# Designing a minibinder against FliL

The target is the flagellar protein FliL.

Target sequence: MRRFALWSTAVLTLWFSTLVQAAEAPDDLLQYIDLKPSFVLNVQSASGKMRYAKIDAAIKVKTRSAAALVEQHMPYVRNIMVMLLSATPGDKLRSVQGREEVRLEALKRIQDFFKKEENRPVADDLLFTAFVVQ

Starting binder sequence: DDEDDEEEEEDEIIEELQKKLSKLYKKLYKILKKMKENFEKGLSPSEKKKLFKKYMKRLEKINEKLYKAFEMMIEAKDDDDEEEEEQ

Predicted complex (target, then binder):
């Protein structure tokens, strides 16, 4: 009884102190993951002339684990971006409102992918950081 | 007539760059489509990592070529716009 009680008390106290010190390596880390390299894509114009765009994008994440998941799945994330942007009419991509709609749809598709693969949305936001059409 | 020859040569350069971009884009699309198809075959976590590493290397190569061709086309069009400024 006395040896067991002392051992249990010492283990709990030591375990509690260790937990307090180790528990504050926070997973919270706001960062932007660049979707490199740039996207160079064919965009349709109303005139039917072949046009190309160079697009830079980044994903906002709030945790180190989310950042690692984006990096791990980068080829699939890039596939989502290419397929969506390539299917978007060029006139929509030229307007501020159209780009916002495409941005939100891209974010939704990326979040849906991660919900399926990782049971969480992973991406907090998507940003277009550069947008050049030729 | 050196100016006319230069204008025709620049138009040919732009047209060739557009053909190059079209071919590179089609190749990019095929690579991504095949990557997605292979990913959806129910791979193990280890197999998914190998797949993504392989395709990321291919994507880097094709995107570098796309980027260079796009930049060359911007430069060619800037020269063309400068000629129109005189009018």
């Amino acid at each position: 009884m006395r040896r067991f009680a002392l051992w249990s008390t010492a283990v709990l106290t030591l375990w509690f102190s260790t937990l307090v010190q180790a528990a504050e390596a926070p997973d919270d880390l706001l960062q932007y993951i660049d979707l490199k390299p740039s996207f160079v894509l064919n965009v349709q114009s109303a005139s039917g002339k072949m046009r190309y765009a160079k697009i830079d994008a980044a994903i906002k994440v709030k945790t180190r684990s989310a950042a690692a998941l984006v990096e791990q799945h980068m080829p699939y994330v890039r596939n989502i971006m290419v397929m969506l942007l390539s299917a978007t009419p060029g006139d929509k991509l030229r307007s501020v409102q159209g780009r916002e709609e495409v941005r939100l749809e891209a974010l939704k598709r990326i979040q849906d992918f991660f919900k399926k693969e990782e049971n969480r949305p992973v991406a907090d936001d998507l940003l277009f950081t550069a947008f050049v059409v030729q | 007539d050196d100016e006319d020859d230069e204008e025709e040569e620049e138009d040919e350069i732009i047209e060739e760059l557009q053909k190059k971009l079209s071919k590179l884009y089609k190749k990019l699309y095929k690579i991504l489509k095949k990557m997605k198809e292979n990913f959806e075959k129910g791979l193990s976590p280890s197999e998914k990592k190998k797949l993504f590493k392989k395709y990321m290397k291919r994507l880097e190569k094709i995107n570098e070529k796309l980027y260079k061709a796009f930049e060359m086309m911007i430069e060619a069009k800037d020269d063309d716009d400068e000629e129109e400024e005189e009018q």

All structures and effects described here come from computation, not from experiment.

## Beside the target's Tyr52 and Pro37

Is the S22D/E60D mutant expected to keep, gain or lose binding to the target? It is likely to gain binding. In the binder's first helix, Asp22 keeps the backbone hydrogen bond that Ser22 makes with the target's Tyr52 and also rests against its Met50. In the second helix, Asp60 grazes the target's Pro37, whereas Glu60 has no lasting contact. Elsewhere, the binder's Leu32 gains a backbone hydrogen bond to the target's Asn79, and the binder's Met73 leaves Tyr52. Neither mutation can be credited alone, and both are carried forward.

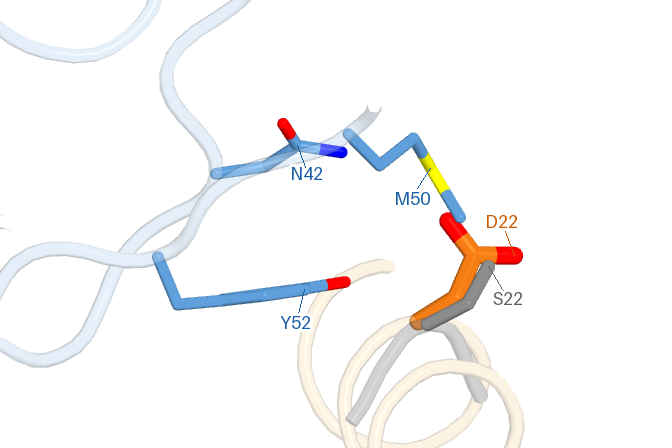
S22D near the target's Asn42, Met50 and Tyr52, with the old side chain in gray, the new one in orange and target residues in blue. In every panel, a dashed line is a polar contact in that particular model; the discussion ignores those that don't recur across predictions.

True or false: N63F makes the binder a weaker binder than the best design so far. True, it is predicted to become weaker. The binder's Asn63 touches the target's Pro37, and the larger phenylalanine also reaches Arg78 and Val82. However, the binder's Met56 loses the target's Met74, and its Ile74 loses the target's Gln134. The ring may gain local packing at the expense of fit elsewhere, and it is not kept.

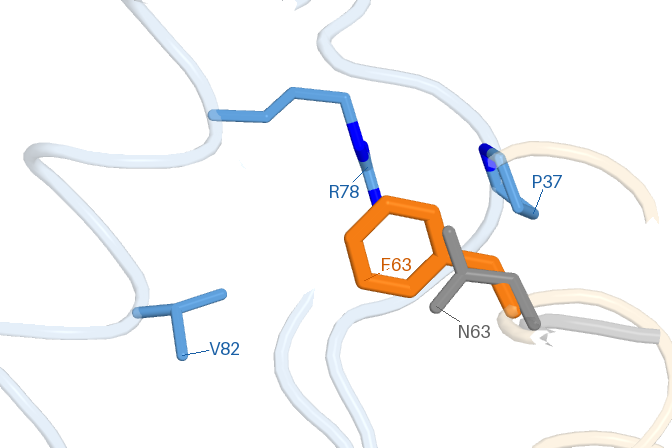
N63F beside the target's Pro37, Arg78 and Val82.

## Along the second helix and its neighbors

How does M56D/F70I look for binding? Very poor; predicted binding deteriorates sharply, and no reliable complex emerges. In the best design so far, the binder's Met56 lies against the target's Met74 and Pro75, while its Phe70 covers strand residues Val40, Tyr52, Ala53, Lys54 and Gln134. Aspartate brings charge to a nonpolar contact, and isoleucine lacks the ring's broad face. Either could be responsible, and both are dropped.

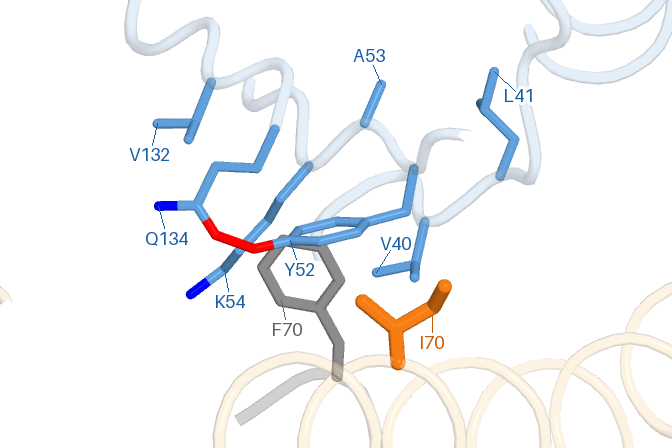
F70I among the target's Val40, Leu41, Tyr52, Ala53, Lys54, Val132 and Gln134.

Is L51I likely to make the binder stickier toward the target? No, likely far less sticky. The binder's Leu51 has no stable contact with the target, yet the mutant cannot be placed with confidence, so contacts offer no explanation. Isoleucine branches close to the backbone and might disturb the binder's own helix packing. Leucine stays.

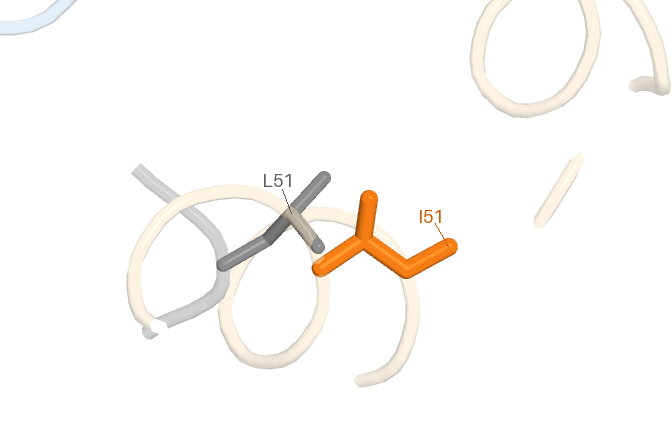
L51I, with no target residue near enough to be drawn.

Which direction does binding move with Q18L/K49Y/F70Y? Steeply downward in the prediction, with no dependable bound arrangement. Beforehand, the binder's Gln18 brushes the target's Met50 and Tyr52, and its Lys49 leans on the target's Gln72. Tyrosine at binder position 70 adds a hydroxyl that may fit poorly against the target's strands, but the other mutations could equally be the cause. None is retained.

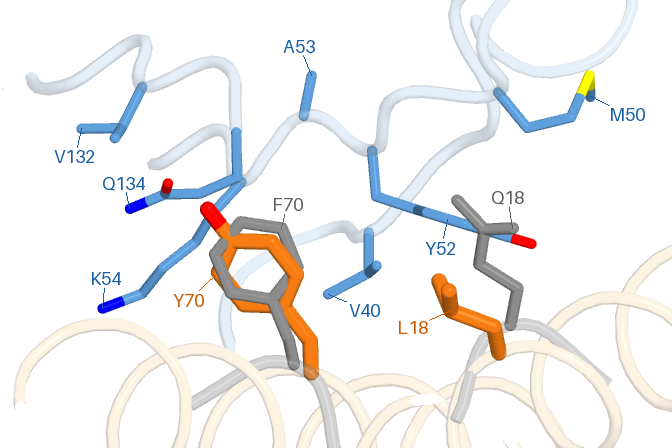
F70Y and Q18L with the target's Val40, Met50, Tyr52, Ala53, Lys54, Val132 and Gln134.

How, does Y67G change binding to the target? It boosts predicted binding. The binder's Tyr67 rests on the target's Lys54, whereas glycine only skims Val40. Meanwhile, the target's Tyr52 gains a backbone hydrogen bond from the binder's Leu21 and packing from its Tyr25, although the bond from Leu32 to the target's Asn79 disappears. Glycine usually destabilizes helices, but removing bulk here may let the binder settle better. Y67G joins the best design so far.

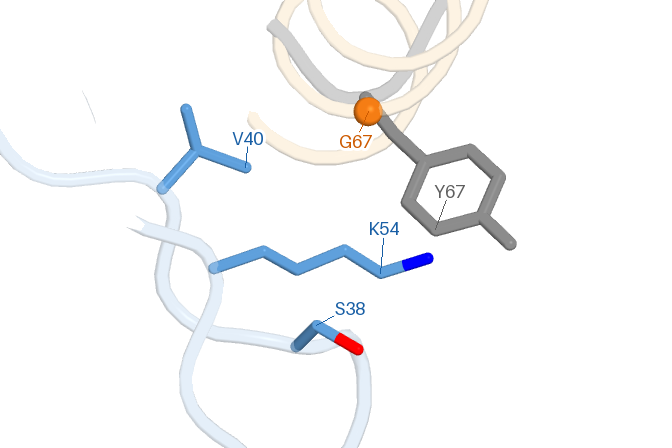
Y67G near the target's Ser38, Val40 and Lys54.

Should we expect M73F to keep, gain or lose binding? It is likely to lose a great deal. The binder's Met73 now touches the target's Gln134, while phenylalanine meets Tyr52 instead. The backbone hydrogen bonds to Tyr52 from the binder's Leu21 and Asp22 give way to a bond from its Gln18. The rigid ring may crowd this region in this particular design, though the contacts do not clearly explain so large a loss. Methionine remains.

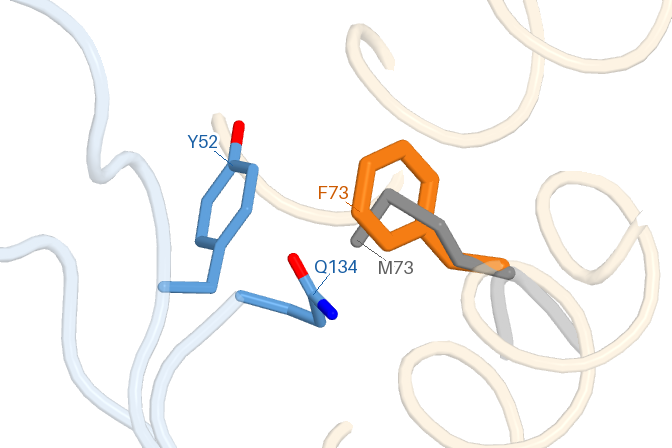
M73F with the target's Tyr52 and Gln134.

## Across the paired helices

True or false: L32F/L66I weakens the binder's hold on the target. True, the predicted hold is much weaker, and no trustworthy placement is found. The binder's Leu32 normally nestles against the target's helical Asn79 and Val82, and its Leu66 against Val40. Both replacements are hydrophobic, which suggests that size or shape matters at one or both sites. The leucines stay.

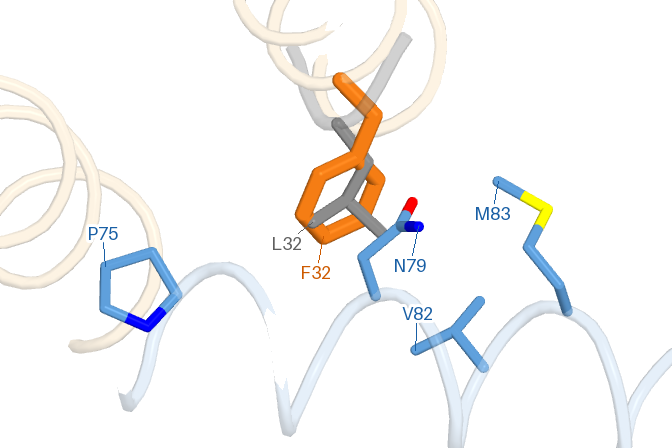
L32F, laid onto the earlier design's pose, with the target's Pro75, Asn79, Val82 and Met83.

How does E71D look for binding? Unremarkable, with predicted binding about unchanged. The shorter aspartate preserves the salt bridge from binder position 71 to the target's Lys54, but the binder shifts. Its Phe52 gains the target's Asn79, and its Met56 gains Arg78 and Asn79. In exchange, its Leu21, Tyr29 and Leu32 give up contacts with the target's Tyr52, Met83 and Asn79, respectively. These changes may offset each other, and the mutation is not adopted.

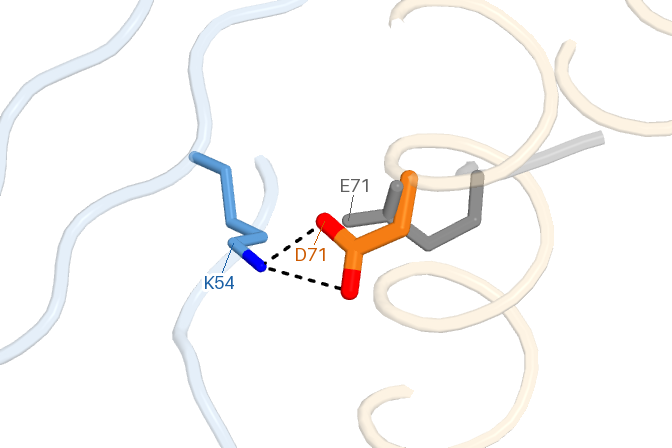
E71D beside the target's Lys54.

Is Y25L/N63F/E85A likely to make the binder stickier? Yes, likely stickier. The binder's Leu25 retains the tyrosine's packing on the target's Leu41 and Tyr52, but gives up Asn42 and a hydrogen bond to Ser86. The binder's Phe63 extends from the target's Pro37 to Phe39, Arg78 and Val82. Binder position 85, in a loop, has no persistent contact before or after. At the target's Tyr52, backbone hydrogen bonding passes from the binder's Leu21 and Asp22 to its Gln18, and its Met73 returns.

N63F alone lowers predicted binding in an earlier design, so its effect may depend on its surroundings. Perhaps the smaller Leu25 or Gly67 makes room, but no mutant isolates that effect. All three mutations are carried forward.

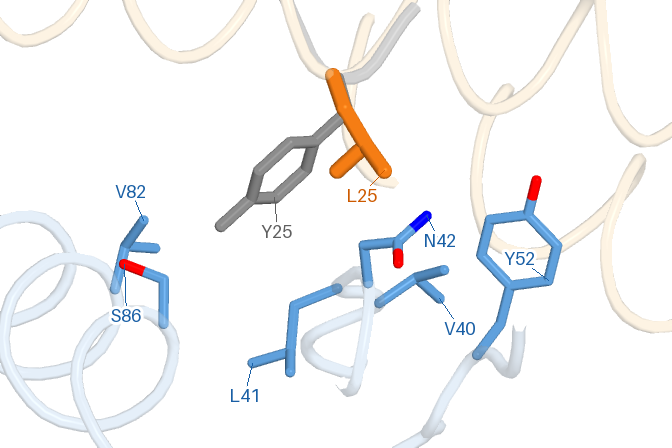
Y25L with the target's Val40, Leu41, Asn42, Tyr52, Val82 and Ser86.

Which way does binding move with I74K? Nowhere much; the prediction stays flat. Lysine at binder position 74 touches the target's Gln134 as isoleucine does, perhaps through its long carbon stem, and the binder's Tyr29 picks up the target's Ser86. Isoleucine stays.

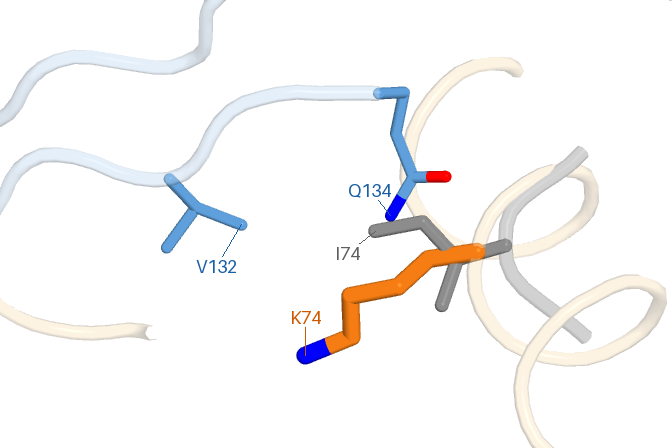
I74K near the target's Val132 and Gln134.

What, briefly, does L21D/D60E/L66F do to binding? It severely erodes predicted binding, leaving the binder's placement uncertain. Aspartate puts charge where the binder's Leu21 meets the ring of the target's Tyr52, and phenylalanine adds bulk where its Leu66 meets the target's Val40. Both are plausible causes. D60E restores the starting residue at a site that only grazes the target's Lys36 and Pro37. The set is discarded.

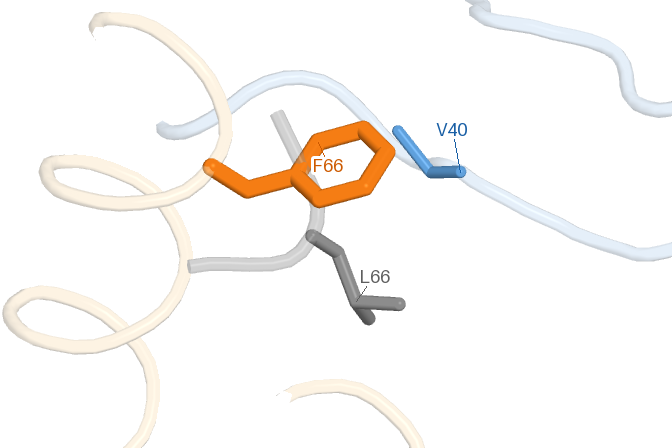
L66F, laid onto the earlier design's pose, beside the target's Val40.

## Around the target's Gln134 and Tyr76

Is E71D/I74K/K77N expected to keep, gain or lose binding? It is likely to keep it. The binder's Asp71 maintains the salt bridge to the target's Lys54, and its Lys74 reaches the target's Val132 as well as Gln134. Its Asn77 forms a hydrogen bond with Gln134, which Lys77 merely brushes. Such polar bonds compete with water, which may limit their value. The best design so far stands.

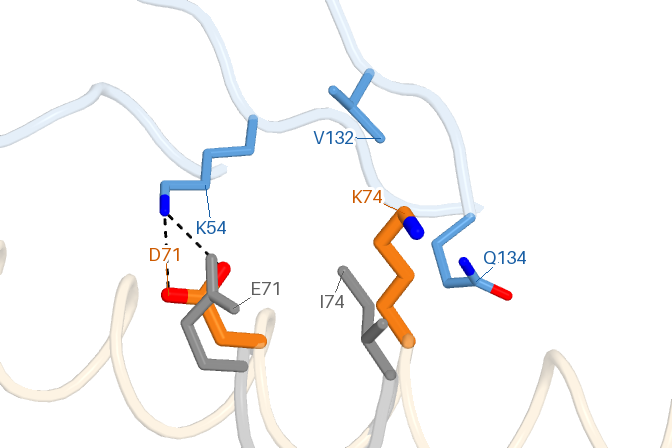
I74K and E71D with the target's Lys54, Val132 and Gln134.

True or false: M35T/F52K/M56W makes a weaker binder. True, it is predicted to be far weaker. The binder's Met35 covers the target's Pro75, Tyr76 and Asn79, whereas the shorter threonine makes no steady contact. The binder's Lys52 touches and hydrogen-bonds to Tyr76 but loses the phenylalanine's packing on the target's His73 and Pro75. Its Trp56 keeps the target's Met74 and Pro75 and adds Arg78. The binder's Leu32, Lys36 and Phe39 also lose contacts. Reduced nonpolar coverage of the target's helices probably outweighs the gains, and these mutations are dropped.

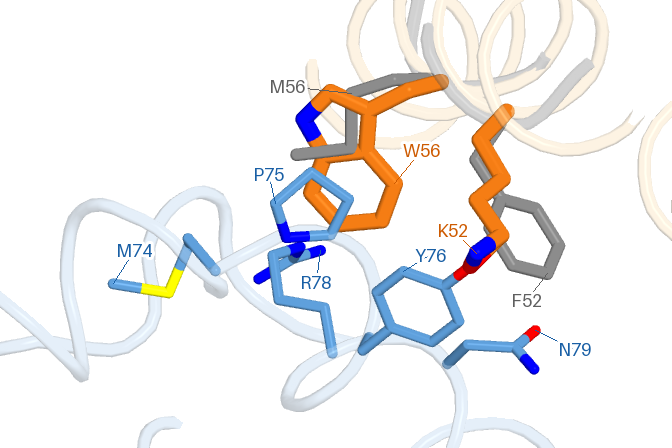
M56W and F52K, with the old binder laid onto the new pose, near the target's Met74, Pro75, Tyr76, Arg78 and Asn79.

How does K36F/I74F look for binding? Very poor; predicted binding falls a long way. The binder's Phe36 rests on the target's Tyr76 as lysine does, and its Phe74 adds the target's Val132 to Gln134. Elsewhere, the binder's Tyr29 gains the target's Ser86, while its Met35 loses Tyr76. These modest changes do not account for the drop, and neither mutation is kept.

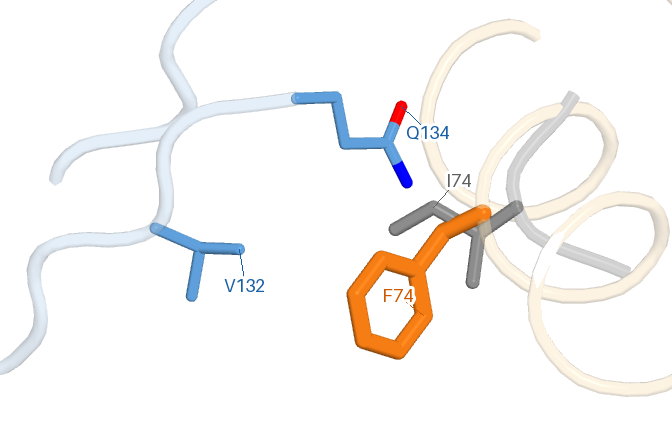
I74F beside the target's Val132 and Gln134.

Is K19G/E64A/M73F likely to make the binder stickier? No, it is likely about unchanged. Binder position 19 has no regular contact either way, and position 64 still skims the target's Pro37. The binder's Phe73 keeps the target's Tyr52 but loses Gln134, while its Gln18 shifts its packing from Tyr52 to the target's Arg51. The earlier heavy loss with M73F does not recur, so the intervening or accompanying mutations may accommodate the ring. The set is not adopted.

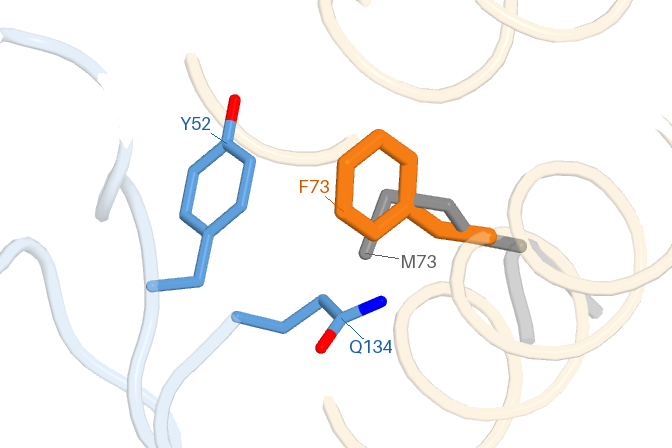
M73F next to the target's Tyr52 and Gln134.

## What FliL wants from a binder

The best design overall carries S22D/Y25L/E60D/N63F/Y67G/E85A. It is predicted to bind far better than the start, with a confidently modelled interface.

Final binder sequence: DDEDDEEEEEDEIIEELQKKLDKLLKKLYKILKKMKENFEKGLSPSEKKKLFKKYMKRLDKIFEKLGKAFEMMIEAKDDDDEEEAEQ

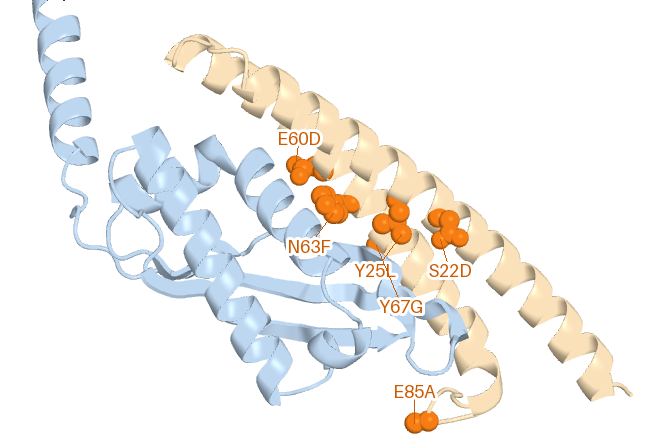
The whole final complex, with the target in pale blue, the binder in pale orange and side chains that differ from the start as orange spheres.

The predictions favor well-fitted nonpolar side chains across adjoining target surfaces. Against the target's helices, from His73 to Met83, the binder places Leu32, Met35, Phe52, Met56 and Leu59, with its Phe39 reaching the target's Tyr76, Phe113 and Glu117. Against the strands around the target's Val40, Tyr52 and Gln134, it places Leu21, Leu25, Leu66, Phe70 and Met73. The binder's Phe63 bridges these surfaces and is favored in the company of Leu25, Gly67 and Ala85.

Polar contacts complete the modelled interface. The binder's Gln18 and Asp22 hydrogen-bond to the target's Tyr52, while its Lys48 and Glu71 pair with the target's Glu117 and Lys54. Binder position 71 accepts either acidic residue, position 74 accepts isoleucine or lysine, and position 67 does better with glycine than tyrosine.

The predictions discourage isoleucine at binder position 51 and combinations that add charge to, or reshape, the nonpolar contacts at positions 21, 32, 35, 52, 56, 66 and 70, although individual blame there is unresolved. They also caution against adding aromatic rings simply to touch more of the target, since a ring's value appears to depend on the fit around it.